Interviewer: The binder covers a patch of strands and loops on a grass peptidylprolyl isomerase.

The target's sequence is: MSSVFRYRKLDSGVKLEDVVDGEGPVAREGDLVQFNYVCRRANGYFVHSTVNQFSGESKPVTLRLDVQEMIRGLKDVIIGMKAGGKRRALIPPEVGYIEESLQPVPEEFGPRRSLLSHAKEPLVFEVQLLKVL

The starting 70-residue minibinder is: EEMNKEEFISFYQSMLGYLKDDSSKEELEYYLKDFRKQAKKFEGKFTEEELKKVEEIEKMLERRIKEKEQ

Predicted complex (target, then binder):
């Protein structure tokens, strides 16, 4: 079994597990990062993904690891990841979409509204870190 | 976009870890009910190995609910 943390609770209340260790650069506070994600409700129901499950095509997001730009819970998940790695996390709403301006959200109005309609419940994110820029 | 069998099992194995210490009886009952509802979509389609995992998840949720009943 991998020696990385299988499940741990962060001070923010985020619970996460390492799924795949990366081999590239480590993401740190303030870095610009490129990643894919899948977002589900805590019961597994799909909300949104940057990856099309049938085609495999993706439209990764590029965001700075900064609480003014992204939801705190996801910043906390990505900090310490190596490029190429994957983490899965339960993000409590208190560190999720507390403001509509926080990323990541879909560009399209319908999917964005659908995601934000779940802002007050815990969400599961699976994150694949592609690059630390 | 729905989870396939493997994703469903993996997702709930993760949820067992996340729910370990600070979930109420009511939350656990909600997850068990929803777990059963989703598992029913795969009725008859699980391999023996997958069914064993599904049964283990169900038993773990039931056990944790019972532990909350005092």
């Amino acid at each position: 079994m991998s020696s990385v943390f299988r499940y741990r609770k962060l001070d923010s209340g985020v619970k996460l597990e390492d799924v795949v260790d990366g081999e590239g650069p480590v993401a740190r506070e303030g870095d610009l990062v490129q990643f894919n994600y899948v977002c589900r409700r805590a019961n597994g129901y799909f909300v949104h993904s940057t990856v099309n499950q049938f085609s495999g095509e993706s439209k990764p997001v590029t965001l700075r690891l900064d609480v003014q730009e992204m939801i705190r819970g996801l910043k906390d998940v990505i900090i310490g990841m190596k490029a190429g790695g994957k983490r899965r996390a339960l993000i409590p709403p208190e560190v999720g979409y507390i403001e509509e301006s926080l990323q990541p959200v879909p560009e399209e109005f319908g999917p964005r509204r659908s995601l934000l309609s779940h802002a007050k419940e815990p969400l599961v994110f699976e994150v694949q870190l592609l690059k630390v820029l | 976009e729905e989870m396939n069998k493997e994703e469903f099992i993996s997702f709930y194995q993760s949820m067992l870890g996340y729910l370990k210490d600070d979930s109420s009886k009511e939350e656990l009952e909600y997850y068990l009910k929803d777990f059963r509802k989703q598992a029913k979509k795969f009725e008859g389609k699980f391999t023996e190995e997958e069914l064993k995992k599904v049964e283990e998840i169900e038993k773990m949720l039931e056990r944790r609910i019972k532990e909350k009943e005092q």

What is that surface like?

Designer: The target's strands present charged side chains, including Lys9, Lys15, Glu17, Arg40 and Arg88, alongside Tyr7, Leu90 and Val124. A loop runs from Ala42 to Phe46. The binder's first helix spans both regions, and its second lies against the loop. Nothing here is assayed: every structure and every effect on binding is a model's prediction.

Interviewer: The reference is the best design so far, initially the starting one. The binder's Met15 in helix 1 and Tyr31 in helix 2 both rest on the target's Ala42. How does M15N/Y31K change predicted affinity?

Designer: It probably lowers it, and no reliable bound arrangement emerges. Ala42's methyl group may need nonpolar cover, though the two mutations can't be judged separately.

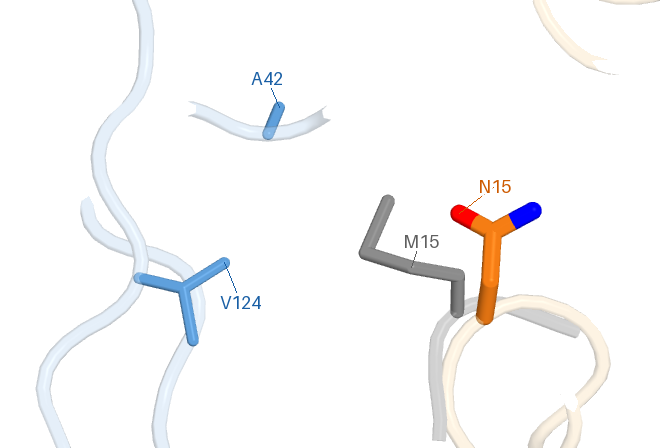
M15N near the target's Ala42 and Val124, overlaid on the reference pose, with the old side chain gray, the new one orange and target residues blue. Only one of the repeated predictions is pictured each time, with dashes for its possible hydrogen bonds; the text goes by what most predictions agree on, which may be fewer bonds.

Interviewer: In helix 1, Phe11 packs against the target's Arg40, Ala42, Asn43, Gly44 and Val124, while Tyr12 grazes Asn43. With F11L/Y12N, is the binder predicted to become less sticky?

Designer: Yes, less sticky, and its placement becomes uncertain. Two rings vanish together, plausibly leaving the loop poorly covered, but either loss could be responsible.

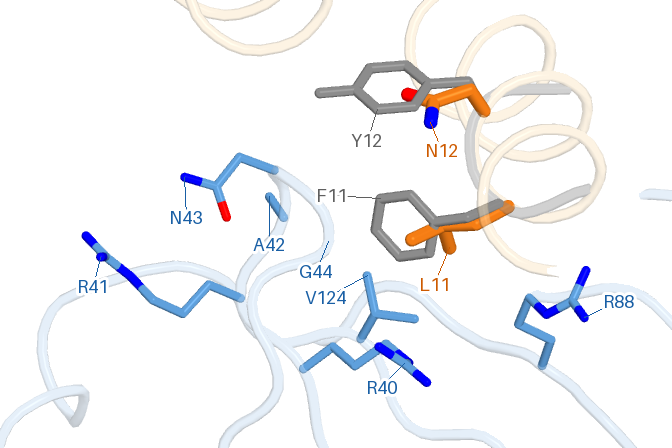
F11L/Y12N beside the target's Arg40 to Gly44, Arg88 and Val124.

Interviewer: Asp22, in the loop between the binder's helices, forms salt bridges with the target's Lys9 and Lys15. Would D22N hurt the modelled grip?

Designer: Yes, it should weaken binding, and the model can't settle on a pose. Asparagine is about the same size but neutral, which suggests the charge itself matters.

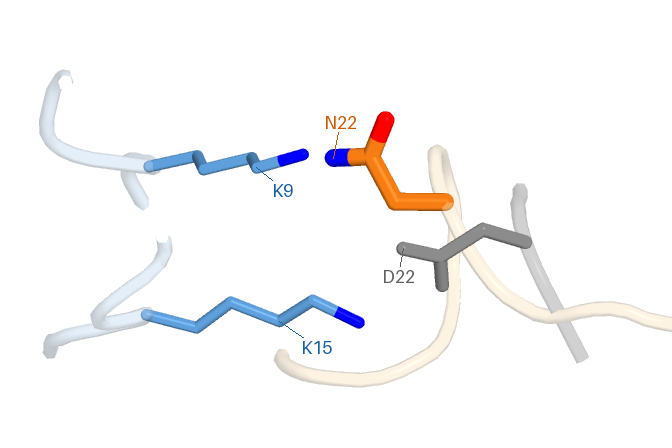
D22N with the target's Lys9 and Lys15.

Interviewer: The binder's N-terminal Glu1 lies against the target's Phe46, and Phe11 against Val124 and the loop. What does E1M/F11T do to predicted affinity?

Designer: It probably lowers it, with no dependable docking. Threonine is small and suits helices poorly, so I suspect position 11, but this trial doesn't isolate it.

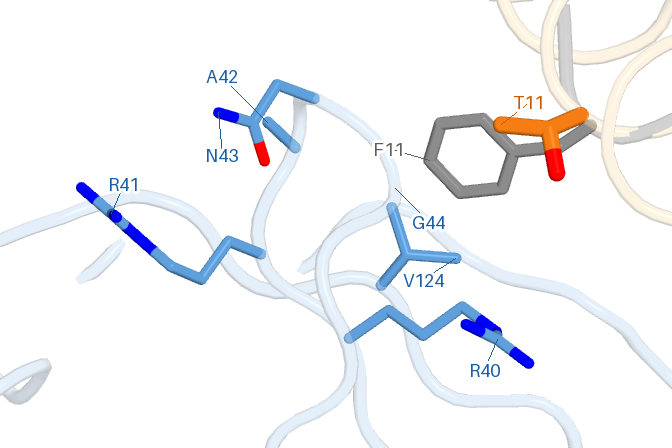
F11T, overlaid on the reference pose, by the target's Arg40 to Gly44 and Val124.

Interviewer: Asp34 in helix 2 hydrogen-bonds to the target's Tyr45. Does D34H make the binder less sticky in the prediction?

Designer: No, it becomes stickier, and D34H enters the reference. His34 keeps a hydrogen bond to Tyr45 and packs against both it and Asn43, while the binder's Tyr30 also settles against Asn43. The imidazole ring seems to add a flat surface without giving up polar bonding.

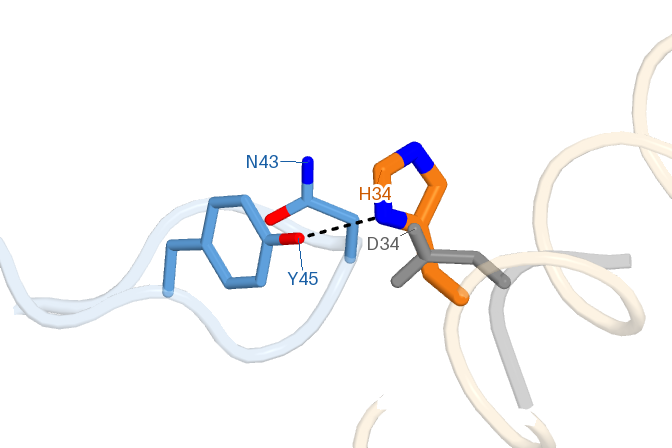
D34H with the target's Asn43 and Tyr45.

Interviewer: Met3, near the binder's N-terminus, lies on the target's Arg40 and Gly44. Gln38 in helix 2 bonds to Asn43's backbone and leans on Tyr45. Would M3A/Q38M loosen the computed grip?

Designer: Yes, it would. Ala3 makes no lasting contact, and Met38 keeps the Tyr45 packing but not the hydrogen bond. The binder's Glu7 gains a salt bridge to Arg40, yet Glu1 leaves Phe46 and His34 loses its bond to Tyr45. The losses apparently outweigh the gain, though I can't divide them between the mutations.

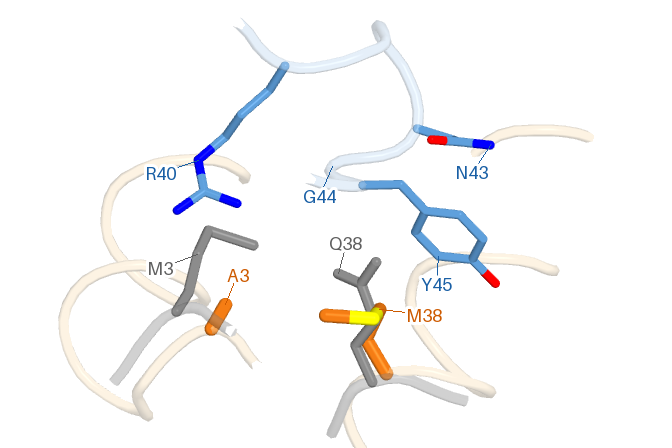
M3A/Q38M with the target's Arg40, Asn43, Gly44 and Tyr45.

Interviewer: Tyr30 in helix 2 both hydrogen-bonds to and packs against the target's Asn43. How is Y30R expected to change affinity?

Designer: It probably lowers it. Arg30 finds no stable partner, the binder's Asp22 loses its bridge to Lys9, and Gln38 loses its bond to Asn43's backbone. A flexible, charged chain may brace the loop less well than a ring.

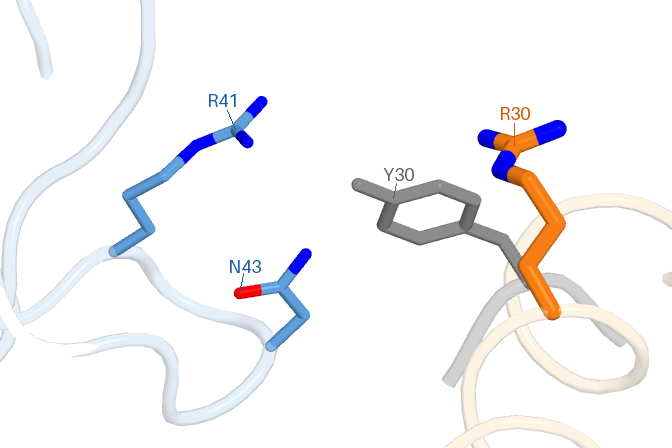
Y30R near the target's Arg41 and Asn43.

Interviewer: Back to Phe11, nestled between the target's loop and Val124. With F11Y, does predicted stickiness drop?

Designer: Yes, and the binder has no convincing placement. Only a hydroxyl is added, so the site may lack room for it or a partner to bond with it. Being aromatic seems insufficient here.

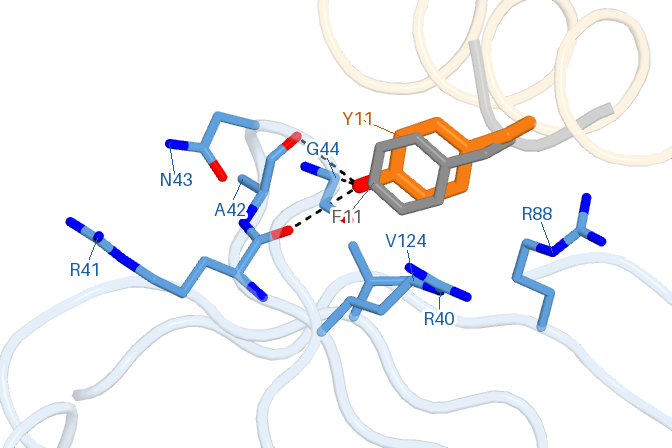
F11Y among the target's Arg40 to Gly44, Arg88 and Val124.

Interviewer: The reference still has Tyr30 against the target's Asn43. Would Y30E hurt the predicted grip?

Designer: Yes, it would weaken it greatly, leaving the pose unresolved. The target's Arg41 is nearby, but an acid doesn't compensate. Since both charges fare worse than tyrosine, the likely need is its ring and hydroxyl.

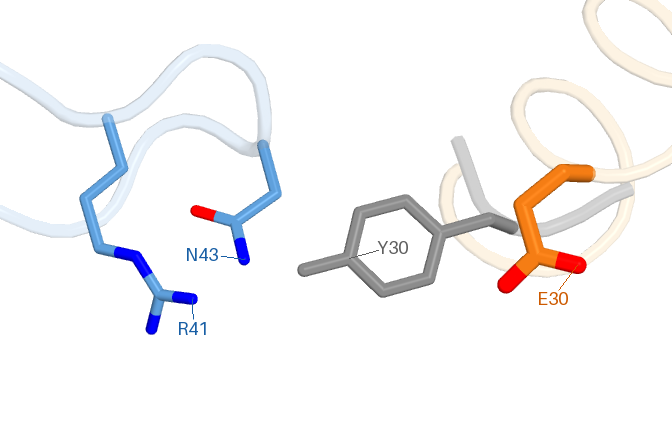
Y30E near the target's Arg41 and Asn43.

Interviewer: How does F11Q, replacing the ring that lies on the target's loop and Val124, change computed affinity?

Designer: It probably lowers it sharply, and no trustworthy complex forms in the model. Every replacement so far is smaller, more polar or both, which points to a site that fits phenylalanine closely.

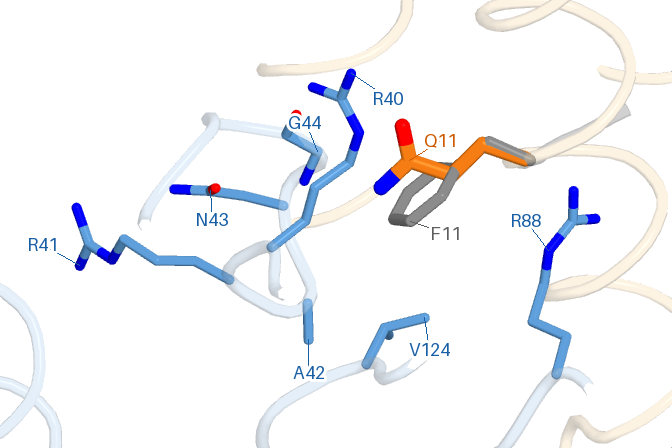
F11Q, overlaid on the reference pose, among the target's Arg40 to Gly44, Arg88 and Val124.

Interviewer: His34 packs against the target's Asn43 and Tyr45 and bonds to the latter. Is H34K predicted to be less sticky?

Designer: Yes, less sticky, with the docking in doubt. Lysine can donate hydrogen bonds but, like the original aspartate, has no ring. That supports the idea that histidine's shape helps.

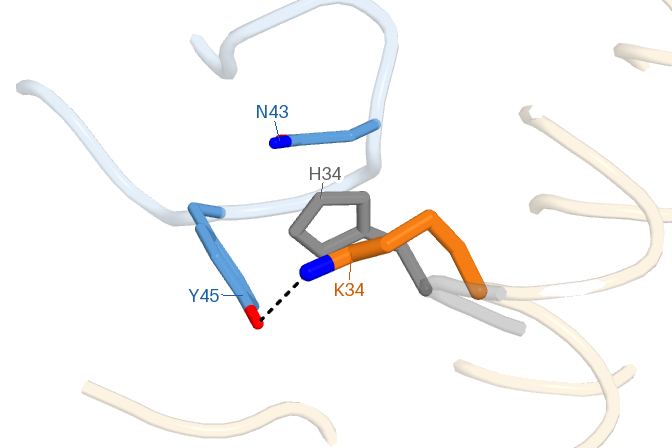
H34K with the target's Asn43 and Tyr45.

Interviewer: Ser14 in helix 1 hydrogen-bonds to the target's Glu17 and Arg88. Would S14N cost the binder grip in the model?

Designer: Yes, a great deal, and no clear binding mode remains. Serine's small hydroxyl can both donate and accept hydrogen bonds. Asparagine can too, but it is probably too bulky to sit between those partners.

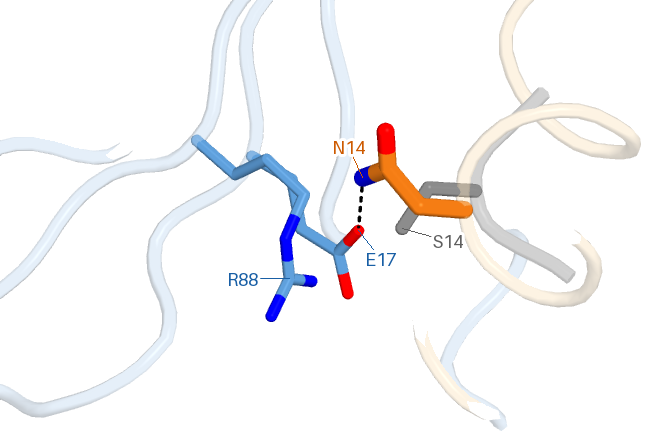
S14N with the target's Glu17 and Arg88.

Interviewer: In the reference, the binder's Glu1 touches the target's Phe46 and Gln53, and its backbone bonds to Arg40. Gly17 in helix 1 just brushes the target's Tyr7. How does E1Q/G17N change predicted affinity?

Designer: It probably raises it, and both mutations join the reference. Gln1 keeps those contacts and adds a hydrogen bond to Val51's backbone, which its amide can donate and glutamate cannot. Asn17 now packs against Tyr7, where glycine has no side chain to offer. Either or both could explain the gain.

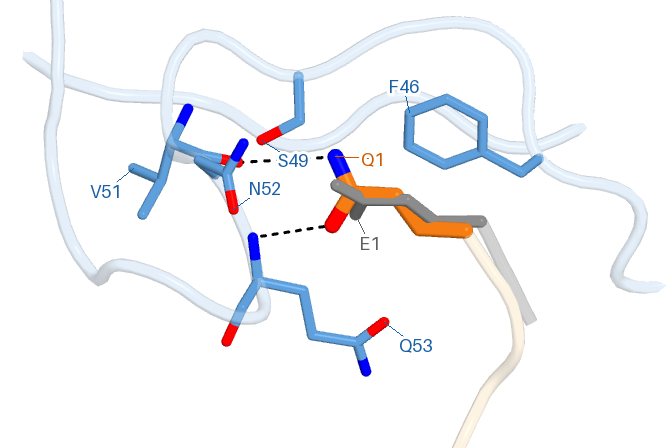
E1Q near the target's Phe46, Ser49 and Val51 to Gln53.

Interviewer: The binder's Met15 still rests on the target's Ala42. With M15L alone, is it expected to be less sticky?

Designer: Yes, less sticky. Leu15 hardly reaches Ala42, and the binder's Ser10 loses its backbone bond to Arg88, although Tyr30 gains a bond to Arg41. Leucine and the earlier asparagine are both shorter and branched, so methionine's reach may be what counts.

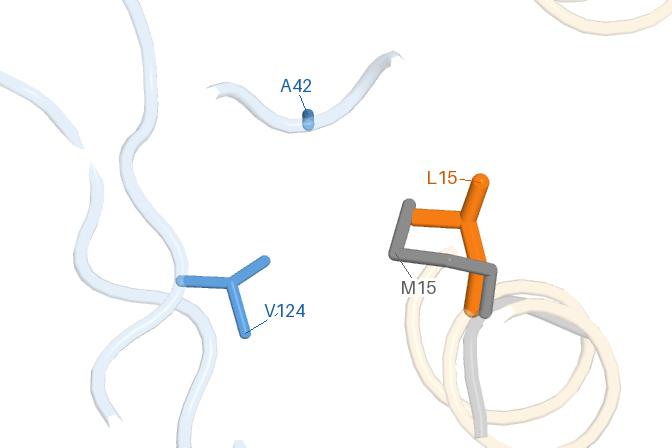
M15L with the target's Ala42 and Val124.

Interviewer: Tyr18 in helix 1 packs against the target's Tyr7, Lys15, Ala89 and Leu90. It hydrogen-bonds to Glu17 and Arg88's backbone, and through its own backbone to Lys15. Would Y18E hurt the predicted grip?

Designer: Yes, severely, and the model no longer places the binder with any certainty. Glutamate presumably can't fill the ring's space, and it brings a negative charge close to the target's Glu17.

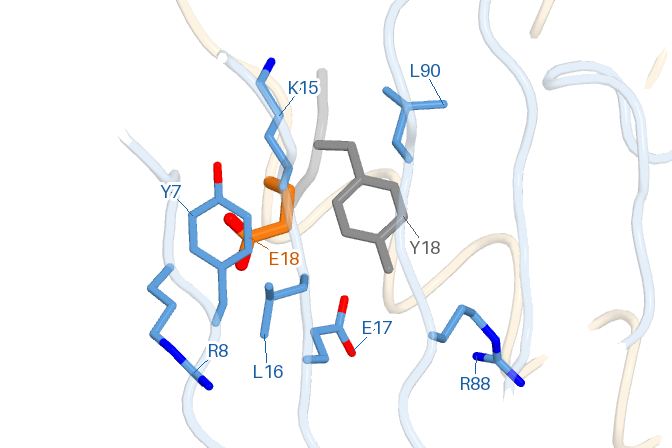
Y18E, overlaid on the reference pose, near the target's Tyr7, Lys15, Glu17, Arg88 and Leu90.

Interviewer: Tyr12 in helix 1 now hydrogen-bonds to the backbone of the target's Asn43. What does Y12W do to predicted affinity?

Designer: It probably raises it substantially, so Y12W is kept. Trp12 gives up that bond and packs against Asn43 instead. The broader ring may cover the loop better, though this exchange alone hardly explains so large a gain.

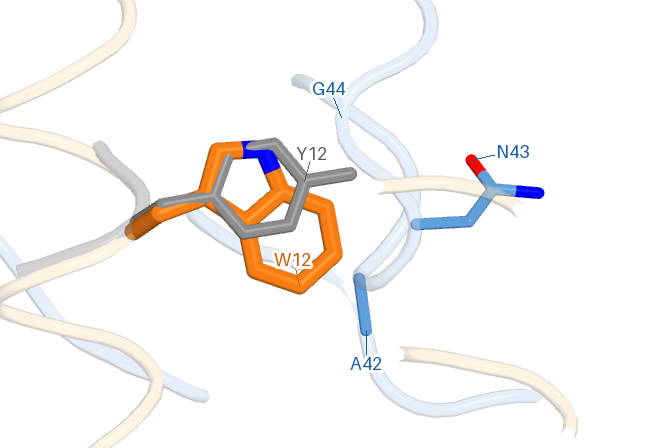
Y12W with the target's Ala42, Asn43 and Gly44.

Interviewer: Which design comes out best overall?

Designer: The one carrying E1Q/Y12W/G17N/D34H. It is predicted to bind far better than the starting design, with a confidently modelled interface, although Gln1 retains only its packing on Phe46 and Gln53.

Its sequence is: QEMNKEEFISFWQSMLNYLKDDSSKEELEYYLKHFRKQAKKFEGKFTEEELKKVEEIEKMLERRIKEKEQ

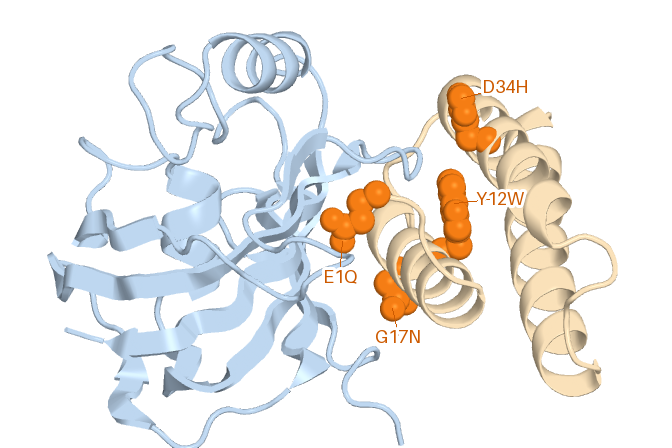
The final complex, with the target pale blue, the binder pale orange and the side chains that differ from the start as orange spheres.

Interviewer: So what does this target want from a binder?

Designer: Along the strands, the predictions favor Tyr18 against the target's Tyr7 and Leu90, a small hydroxyl at binder position 14 between Glu17 and Arg88, and a negative charge at 22 facing Lys9 and Lys15.

Around the target's Ala42 to Tyr45, they favor rings: phenylalanine at binder position 11, tryptophan at 12, tyrosine at 30 and histidine at 34, with methionine's long nonpolar chain at 15. Gln1 and Asn17 are supported only as a pair, and the case for keeping Met3, Tyr31 and Gln38 also rests on paired mutations.

They argue against charged replacements for the rings at 18, 30 and 34, and against added polarity at 11. Even conservative swaps such as F11Y, S14N, M15L and D22N are predicted to weaken binding, so this surface appears to need a close match in both shape and charge.